# A nanobody against the exodeoxyribonuclease 7 small subunit

The binder covers a mostly helical surface of the exodeoxyribonuclease 7 small subunit from Alphaproteobacteria, where charged side chains surround a few nonpolar ones. Both the structures and the outcomes here come from prediction, so real binding may differ.

Target: MTDLGTIEEMSFEQAMAELEKTVNRLESGDTPLDESIRLFEYGSRLKKRCEFTLKAAQEKIEKITLDANGVPEGVEEAPF

Starting nanobody: QVQLQESGGGLVQAGGSLRLSCAASGGTDYIFNMAWFRQAPGKAREFAAGIIVASGFTDYEDSVKGRFTISRDNAKNTMYLQMNSLKPEDTAVYYCAASGLPLLGSWGDEDEFDYWGKGTQVTVSS

Predicted structure:
């Protein structure tokens, strides 16, 4: 199993920590081009994983808020 | 610079257990993967166990699977190899290795590992 293959199993926190490590490595300024390309691809996939898990968490929070309220508030939470 | 220091080697009887440690220092925030390699007398150095730092995913050479367990303490930047049910065939110098890049190839490709310890001797007597 490669590092790329494990990304889809990472939590948001794991992916974010690994992304920060990857960005720090890229920002060091000493990274050869071949290594930079490798790190950039890895970082790009980590970013997508972070976005995916964050969106899933946001949707879960929105569902909990709707369930807790049970009725419309103000203008627009929409059809309850 | 990442520096690796192995410890925990020694003499143990067949069937026994031993725990190796590899302490990493110097720029350890850039380590993506760590592994144990071993070199028996007169043989090529071979992969034994590896760990992907971010996910905790582990992998093992078939001959040690079920007997060896690799782990890592992120707070101490220290990797461990718990070796159980040791056999005389496990006698080797054990090397800690680390990579500053994500793993694209196989664990057995030594070129994937940028940093190496000096090794620690494990001797298993019958």
């Amino acid at each position: 199993m490669t590092d790329l293959g494990t990304i889809e199993e990472m939590s948001f926190e794991q992916a974010m920590a690994e992304l920060e490590k990857t960005v720090n490595r890229l920002e060091s300024g000493d990274t050869p081009l071949d290594e930079s390309i490798r790190l950039f691809e890895y970082g790009s996939r980590l970013k997508k994983r972070c976005e995916f898990t964050l969106k899933a968490a946001q949707e879960k929070i929105e569902k909990i808020t709707l369930d807790a309220n049970g009725v419309p508030e103000g203008v627009e939470e929409a059809p309850f | 610079q990442v520096q690796l220091q192995e410890s925990g080697g020694g003499l143990v009887q067949a069937g026994g257990s031993l725990r190796l440690s590899c302490a990493a220092s110097g720029g350890t925030d850039y380590i993506f993967n760590m592994a144990w390699f071993r070199q028996a007398p007169g043989k090529a150095r071979e992969f034994a166990a590896g760990i992907i730092v971010a996910s905790g995913f582990t992998d093992y050479e078939d001959s040690v699977k079920g007997r060896f367990t690799i782990s890592r303490d992120n707070a101490k930047n220290t990797m461990y190899l718990q070796m159980n049910s040791l056999k005389p065939e496990d006698t080797a110098v054990y090397y800690c290795a680390a990579s500053g890049l994500p793993l694209l190839g196989s664990w057995g490709d030594e070129d994937e590992f940028d940093y190496w310890g000096k090794g620690t001797q494990v001797t298993v007597s019958s």

Numbering is sequential along each chain, with no antibody scheme. Every mutation is in the binder, and each step is compared with the running best, initially the starting nanobody.

## CDR1 and CDR3 at the arginine patch

Step 1 changes Tyr30 to Thr and Phe32 to Asp. The tyrosine rests against target Arg25, and the phenylalanine against Lys21, Thr22, Leu39 and Tyr42. The predicted effect is strongly negative, with no reliable bound arrangement. Burying a carboxylate where a ring meets nonpolar surface is the likely problem, though Thr30 may contribute.

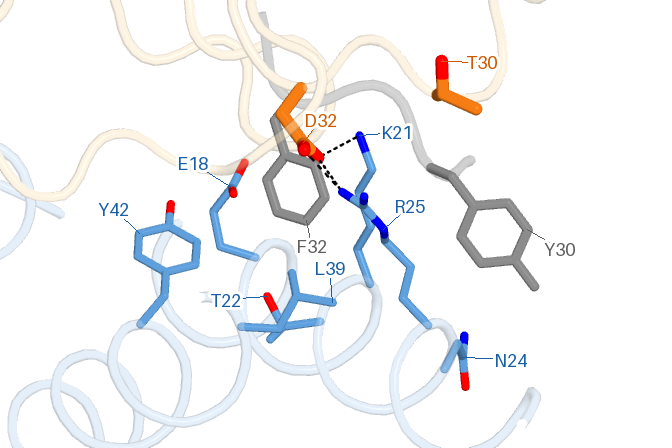
Phe32 to Asp and Tyr30 to Thr near target Lys21, Arg25, Leu39 and Tyr42, with old side chains gray, new ones orange and target residues blue. Throughout, dashed lines are the polar contacts of just the one model drawn; the text counts only contacts that most of the models share.

Step 2 takes Leu104, which touches target Leu4 and Arg38, to Pro. Predicted binding is essentially unchanged. Proline only grazes the target, and several neighboring contacts with target Asp3 disappear, suggesting that these matter little. Leucine stays.

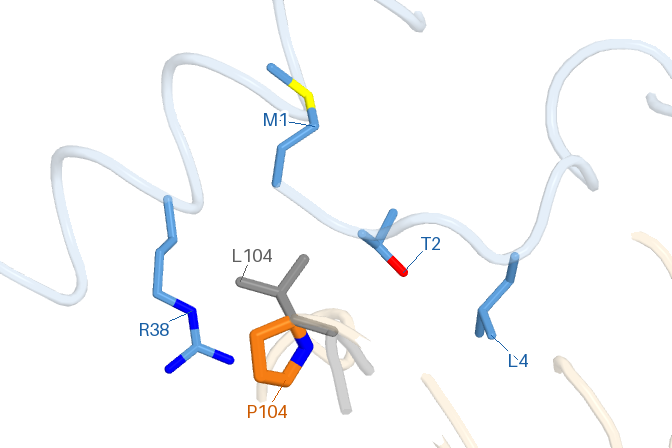
Leu104 to Pro beside target Met1, Leu4 and Arg38.

Step 3 pairs Tyr30 to Phe, next to target Arg25, with Glu112 to Gln, at a salt bridge to target Arg38. The predicted effect is neutral, and neither is kept. The ring still meets Arg25, while glutamine hardly reaches Arg38, so both the hydroxyl and the salt bridge look dispensable.

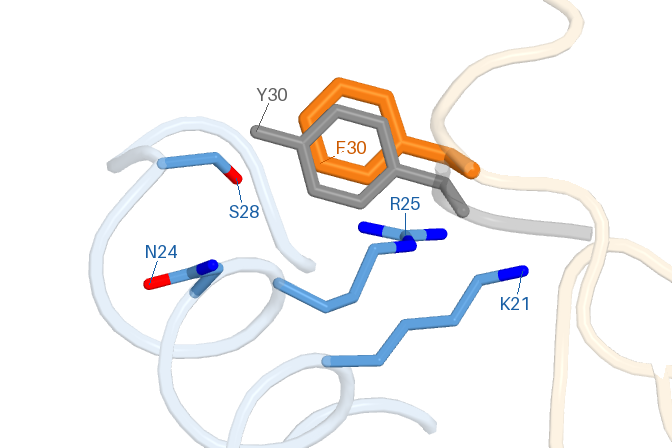
Tyr30 to Phe beside target Lys21, Asn24 and Arg25.

## Nonpolar contacts across the loops

In step 4, Ala54 to Tyr comes with Leu101 to Arg. The alanine sits against target Glu18, and the leucine against Glu35, Arg38 and Leu39. This variant is predicted to bind far more weakly and cannot be placed with confidence. Tyrosine may crowd the helix, or arginine may be repelled by Arg38.

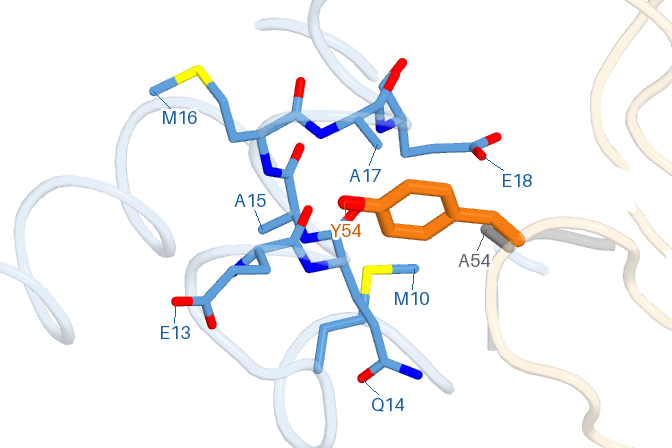
Ala54 to Tyr, overlaid on the earlier pose near target Gln14, Ala17 and Glu18.

Step 5 changes Phe32 to Asn, in its site by target Leu39 and Tyr42, and Ile52 to Thr, against target Asp3 and Thr6. The predicted effect is negative and large, leaving no dependable pose. As in step 1, a small polar residue probably cannot replace the ring, but the threonine is not tested alone.

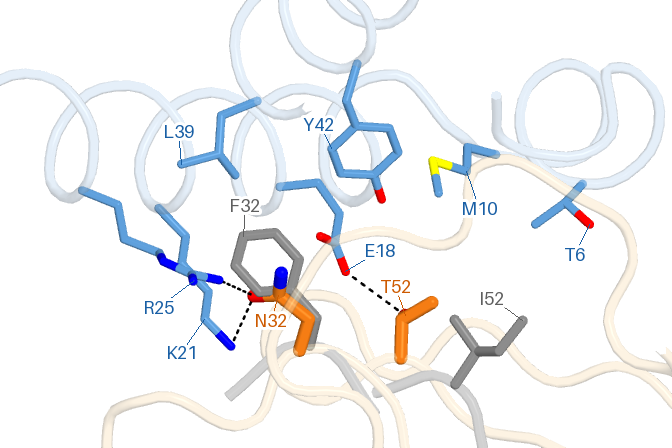
Phe32 to Asn and Ile52 to Thr among target Thr6, Glu18, Leu39 and Tyr42.

Step 6 combines Ser55 to Arg with Leu101 to Ala. The serine just brushes target Gln14, while the leucine spans Glu35, Arg38 and Leu39. The pair is predicted to bind more weakly, and its placement is uncertain. Alanine may leave a gap, or arginine may be too bulky.

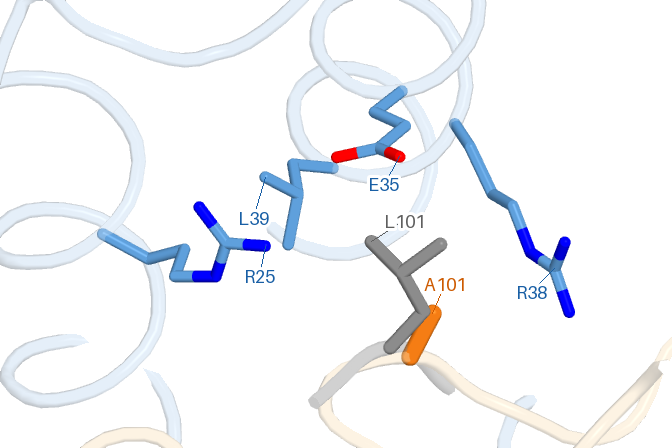
Leu101 to Ala, overlaid on the earlier pose near target Glu35, Arg38 and Leu39.

Step 7 tries Leu101 to Tyr at that same site, plus Leu103 to Pro, where the backbone hydrogen-bonds to target Asp3. Here the predicted effect is negative, with no trustworthy complex. Proline lacks a backbone NH to donate and restricts the loop, while tyrosine may not fit the leucine's space. The running best remains the starting nanobody.

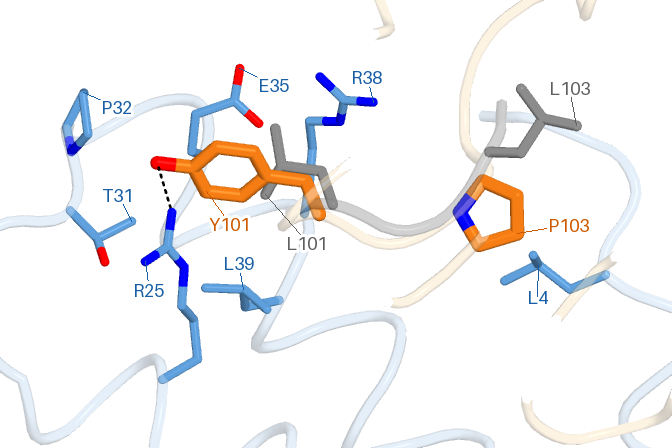
Leu101 to Tyr and Leu103 to Pro near target Leu4, Glu35, Arg38 and Leu39.

## The helix bearing Glu18 and Arg25

Step 8 changes Tyr30 to Arg and Gly100 to Thr. Both adjoin target Arg25, the tyrosine through packing and the glycine through a backbone hydrogen bond. The result is predicted to bind more tightly and becomes the running best.

Thr100 keeps the hydrogen bond, while Arg30 makes only glancing contact with the like-charged Arg25. In CDR2, Ile52 leaves target Asp3 for Glu18, and Ala54 gains a backbone hydrogen bond to Glu18 and contact with Lys21. Replacing glycine may steady CDR3, but neither mutation can be credited alone.

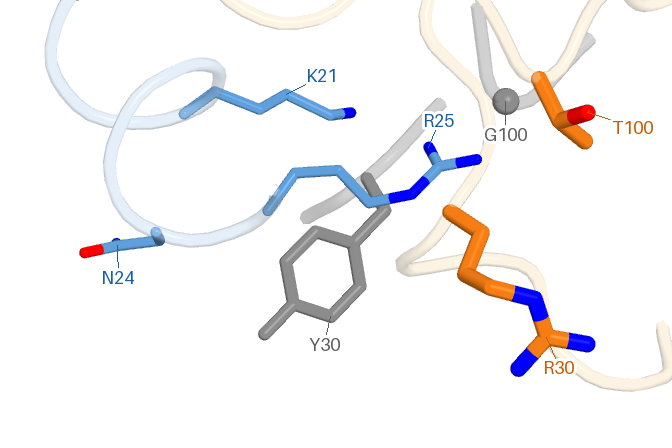
Tyr30 to Arg and Gly100 to Thr by target Lys21, Asn24 and Arg25.

Step 9 takes Ile52, now against target Glu18, to Ala. The predicted effect is positive, so the alanine is carried forward. It scarcely reaches Glu18, and Ala54 loses its hydrogen bond there, but Ser55 forms one. Binder Asp29 also gains a backbone hydrogen bond with target Lys21, and Phe57 reaches target Met10. Removing a side chain that branches close to the backbone may let CDR2 settle better.

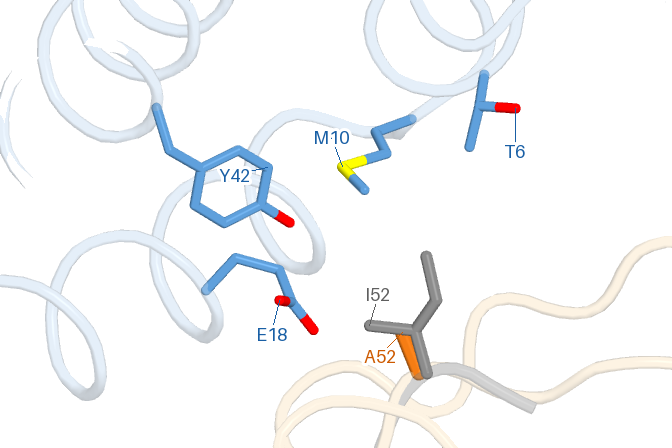
Ile52 to Ala among target Thr6, Met10, Glu18 and Tyr42.

Step 10 changes Ala52 to Leu, at that faint Glu18 contact, and Asp114 to Ser, which has no lasting target contact to begin with. The design is predicted to bind more tightly, and both mutations join the running best. Leu52 lies against Glu18, and Phe32 regains contact with target Tyr42. Leucine branches farther out than isoleucine and may fill the space more comfortably. Ser114 stays clear of the target, so contacts do not explain any part it plays.

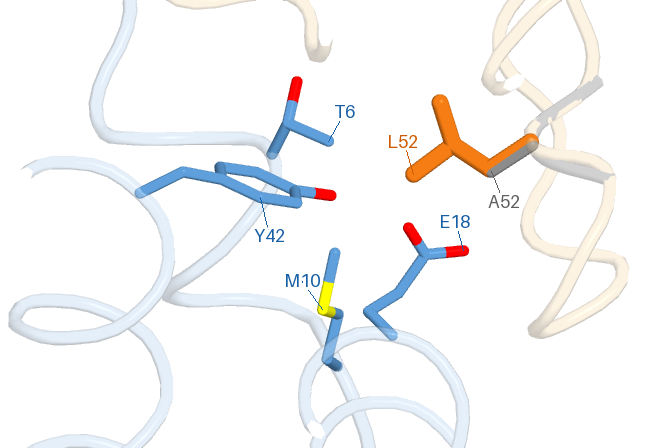
Ala52 to Leu among target Thr6, Met10, Glu18 and Tyr42.

Step 11 pairs Leu52 to Met with Ser55 to Ile. Both old residues touch target Glu18, and the serine also hydrogen-bonds to it and meets Gln14. The predicted effect is negative. Methionine extends to target Asp3 and Thr6, isoleucine reaches Met10, and binder Arg30 pairs with target Asp30. However, the hydrogen bonds from position 55 vanish and Ala54 comes off the helix, which probably outweighs those gains.

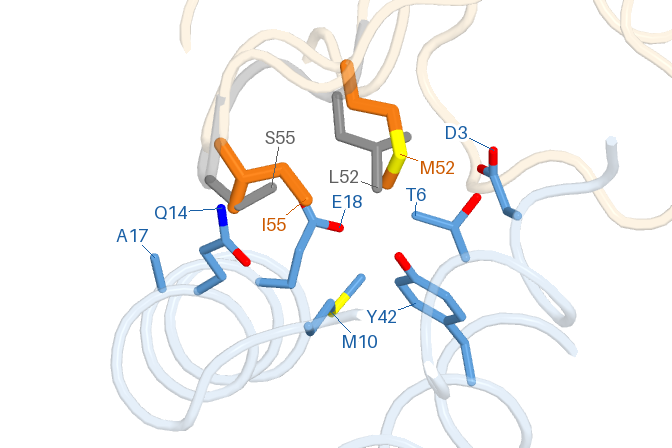
Ser55 to Ile and Leu52 to Met near target Thr6, Met10, Gln14 and Glu18.

## CDR3 and CDR2 on their respective helices

Step 12 introduces Leu101 to Trp and Leu104 to Phe. Leu101 touches target Glu35 and Arg38, and Leu104 now touches Arg38, Glu41 and Tyr42. The variant is predicted to bind much more weakly. Phe104 keeps the same partners, whereas Trp101 leaves Arg38 and spreads toward Arg25, Thr31 and Leu39. The rings may be too bulky here, although the contacts alone do not explain so large a drop.

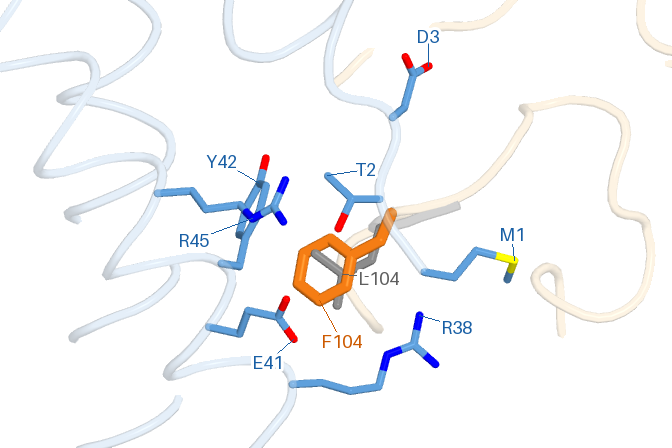
Leu104 to Phe beside target Arg38, Glu41, Tyr42 and Arg45.

Step 13 changes Ala54 to Lys and Phe57 to Asn. The alanine nestles against target Ala17, Glu18 and Lys21, and the ring covers Thr6, Glu9 and Met10. A strongly negative effect is predicted, without a convincing pose. Lysine may lack room, as tyrosine perhaps does in step 4, and asparagine gives up nonpolar coverage.

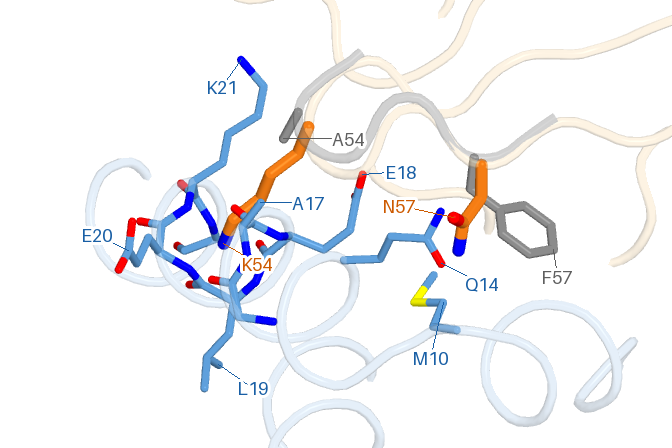
Ala54 to Lys and Phe57 to Asn, overlaid on the earlier pose near target Met10, Ala17, Glu18 and Lys21.

## Around Lys21 and Glu18

Step 14 takes Ile31, whose backbone hydrogen-bonds to target Lys21, to Leu. Predicted binding holds about level, and isoleucine stays. The bond survives, as expected of a backbone contact, and a new one between binder Trp107 and target Thr6 brings no evident benefit.

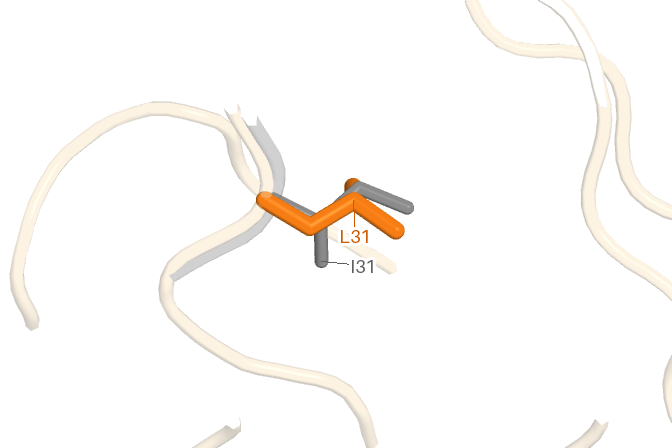
Ile31 to Leu, with no target residue close enough to be drawn.

Step 15 combines Phe32 to Leu with Leu104 to Met. The ring touches target Lys21, Thr22, Arg25, Leu39 and Tyr42, and the leucine touches Arg38, Glu41 and Tyr42. This design is predicted to bind more weakly. Leu32 retains only Lys21, Met104 loses Tyr42, and Ile31 loses its hydrogen bond. With steps 1 and 5, this suggests that position 32 needs the ring's breadth as well as its nonpolar character.

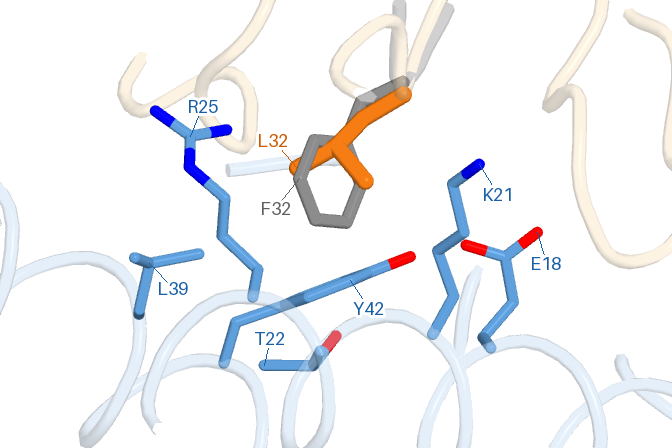
Phe32 to Leu among target Lys21, Thr22, Arg25, Leu39 and Tyr42.

Step 16 changes Ser55, which touches target Gln14 and hydrogen-bonds to Glu18, to Asp. The predicted effect is sharply negative, and no reliable pose emerges. Aspartate probably replaces a hydrogen bond donor with a charge that repels Glu18.

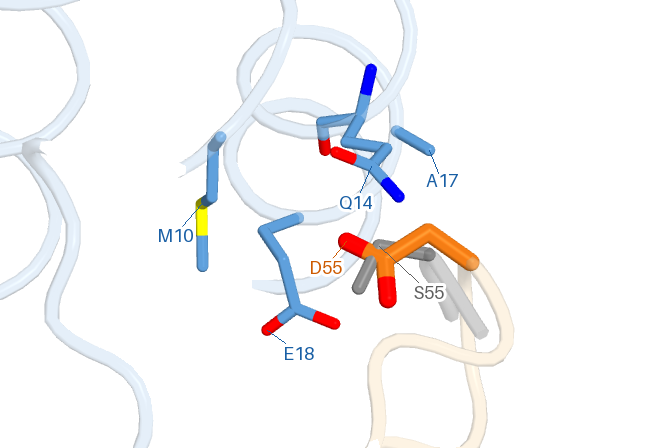
Ser55 to Asp beside target Gln14, Ala17 and Glu18.

## The whole interface

The best design comes from step 10 and carries Tyr30 to Arg, Ile52 to Leu, Gly100 to Thr and Asp114 to Ser. It is predicted to bind far more tightly than the starting nanobody, with a confidently modelled interface.

Final nanobody: QVQLQESGGGLVQAGGSLRLSCAASGGTDRIFNMAWFRQAPGKAREFAAGILVASGFTDYEDSVKGRFTISRDNAKNTMYLQMNSLKPEDTAVYYCAASTLPLLGSWGDEDEFSYWGKGTQVTVSS

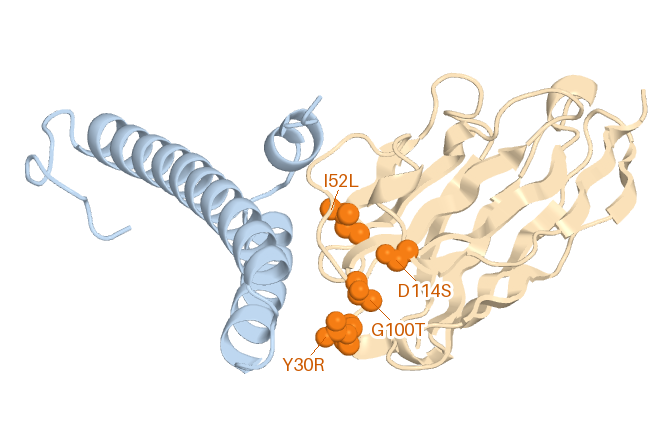
The final complex, with the target pale blue, the binder pale orange and side chains that differ from the start as orange spheres.

The predictions favor an aromatic ring at binder position 32, bridging target Lys21 and Tyr42. In CDR2 they favor a small residue at 54, a small neutral hydrogen bond donor at 55 for target Glu18, and nonpolar side chains at 52 and 57. In CDR3, Leu101, Pro102 and Leu104 cover the helix around target Arg38, while backbone bonds from binder positions 29, 31 and 100 hold Lys21 and Arg25. Positions 30, 31 and 112 appear tolerant of side chain changes.

The clearest thing to avoid is a negative charge facing Glu18. Paired mutations also argue, less directly, against polar residues at 32 or 57, bulk at 54, and replacing Leu101 with something much larger, much smaller or charged.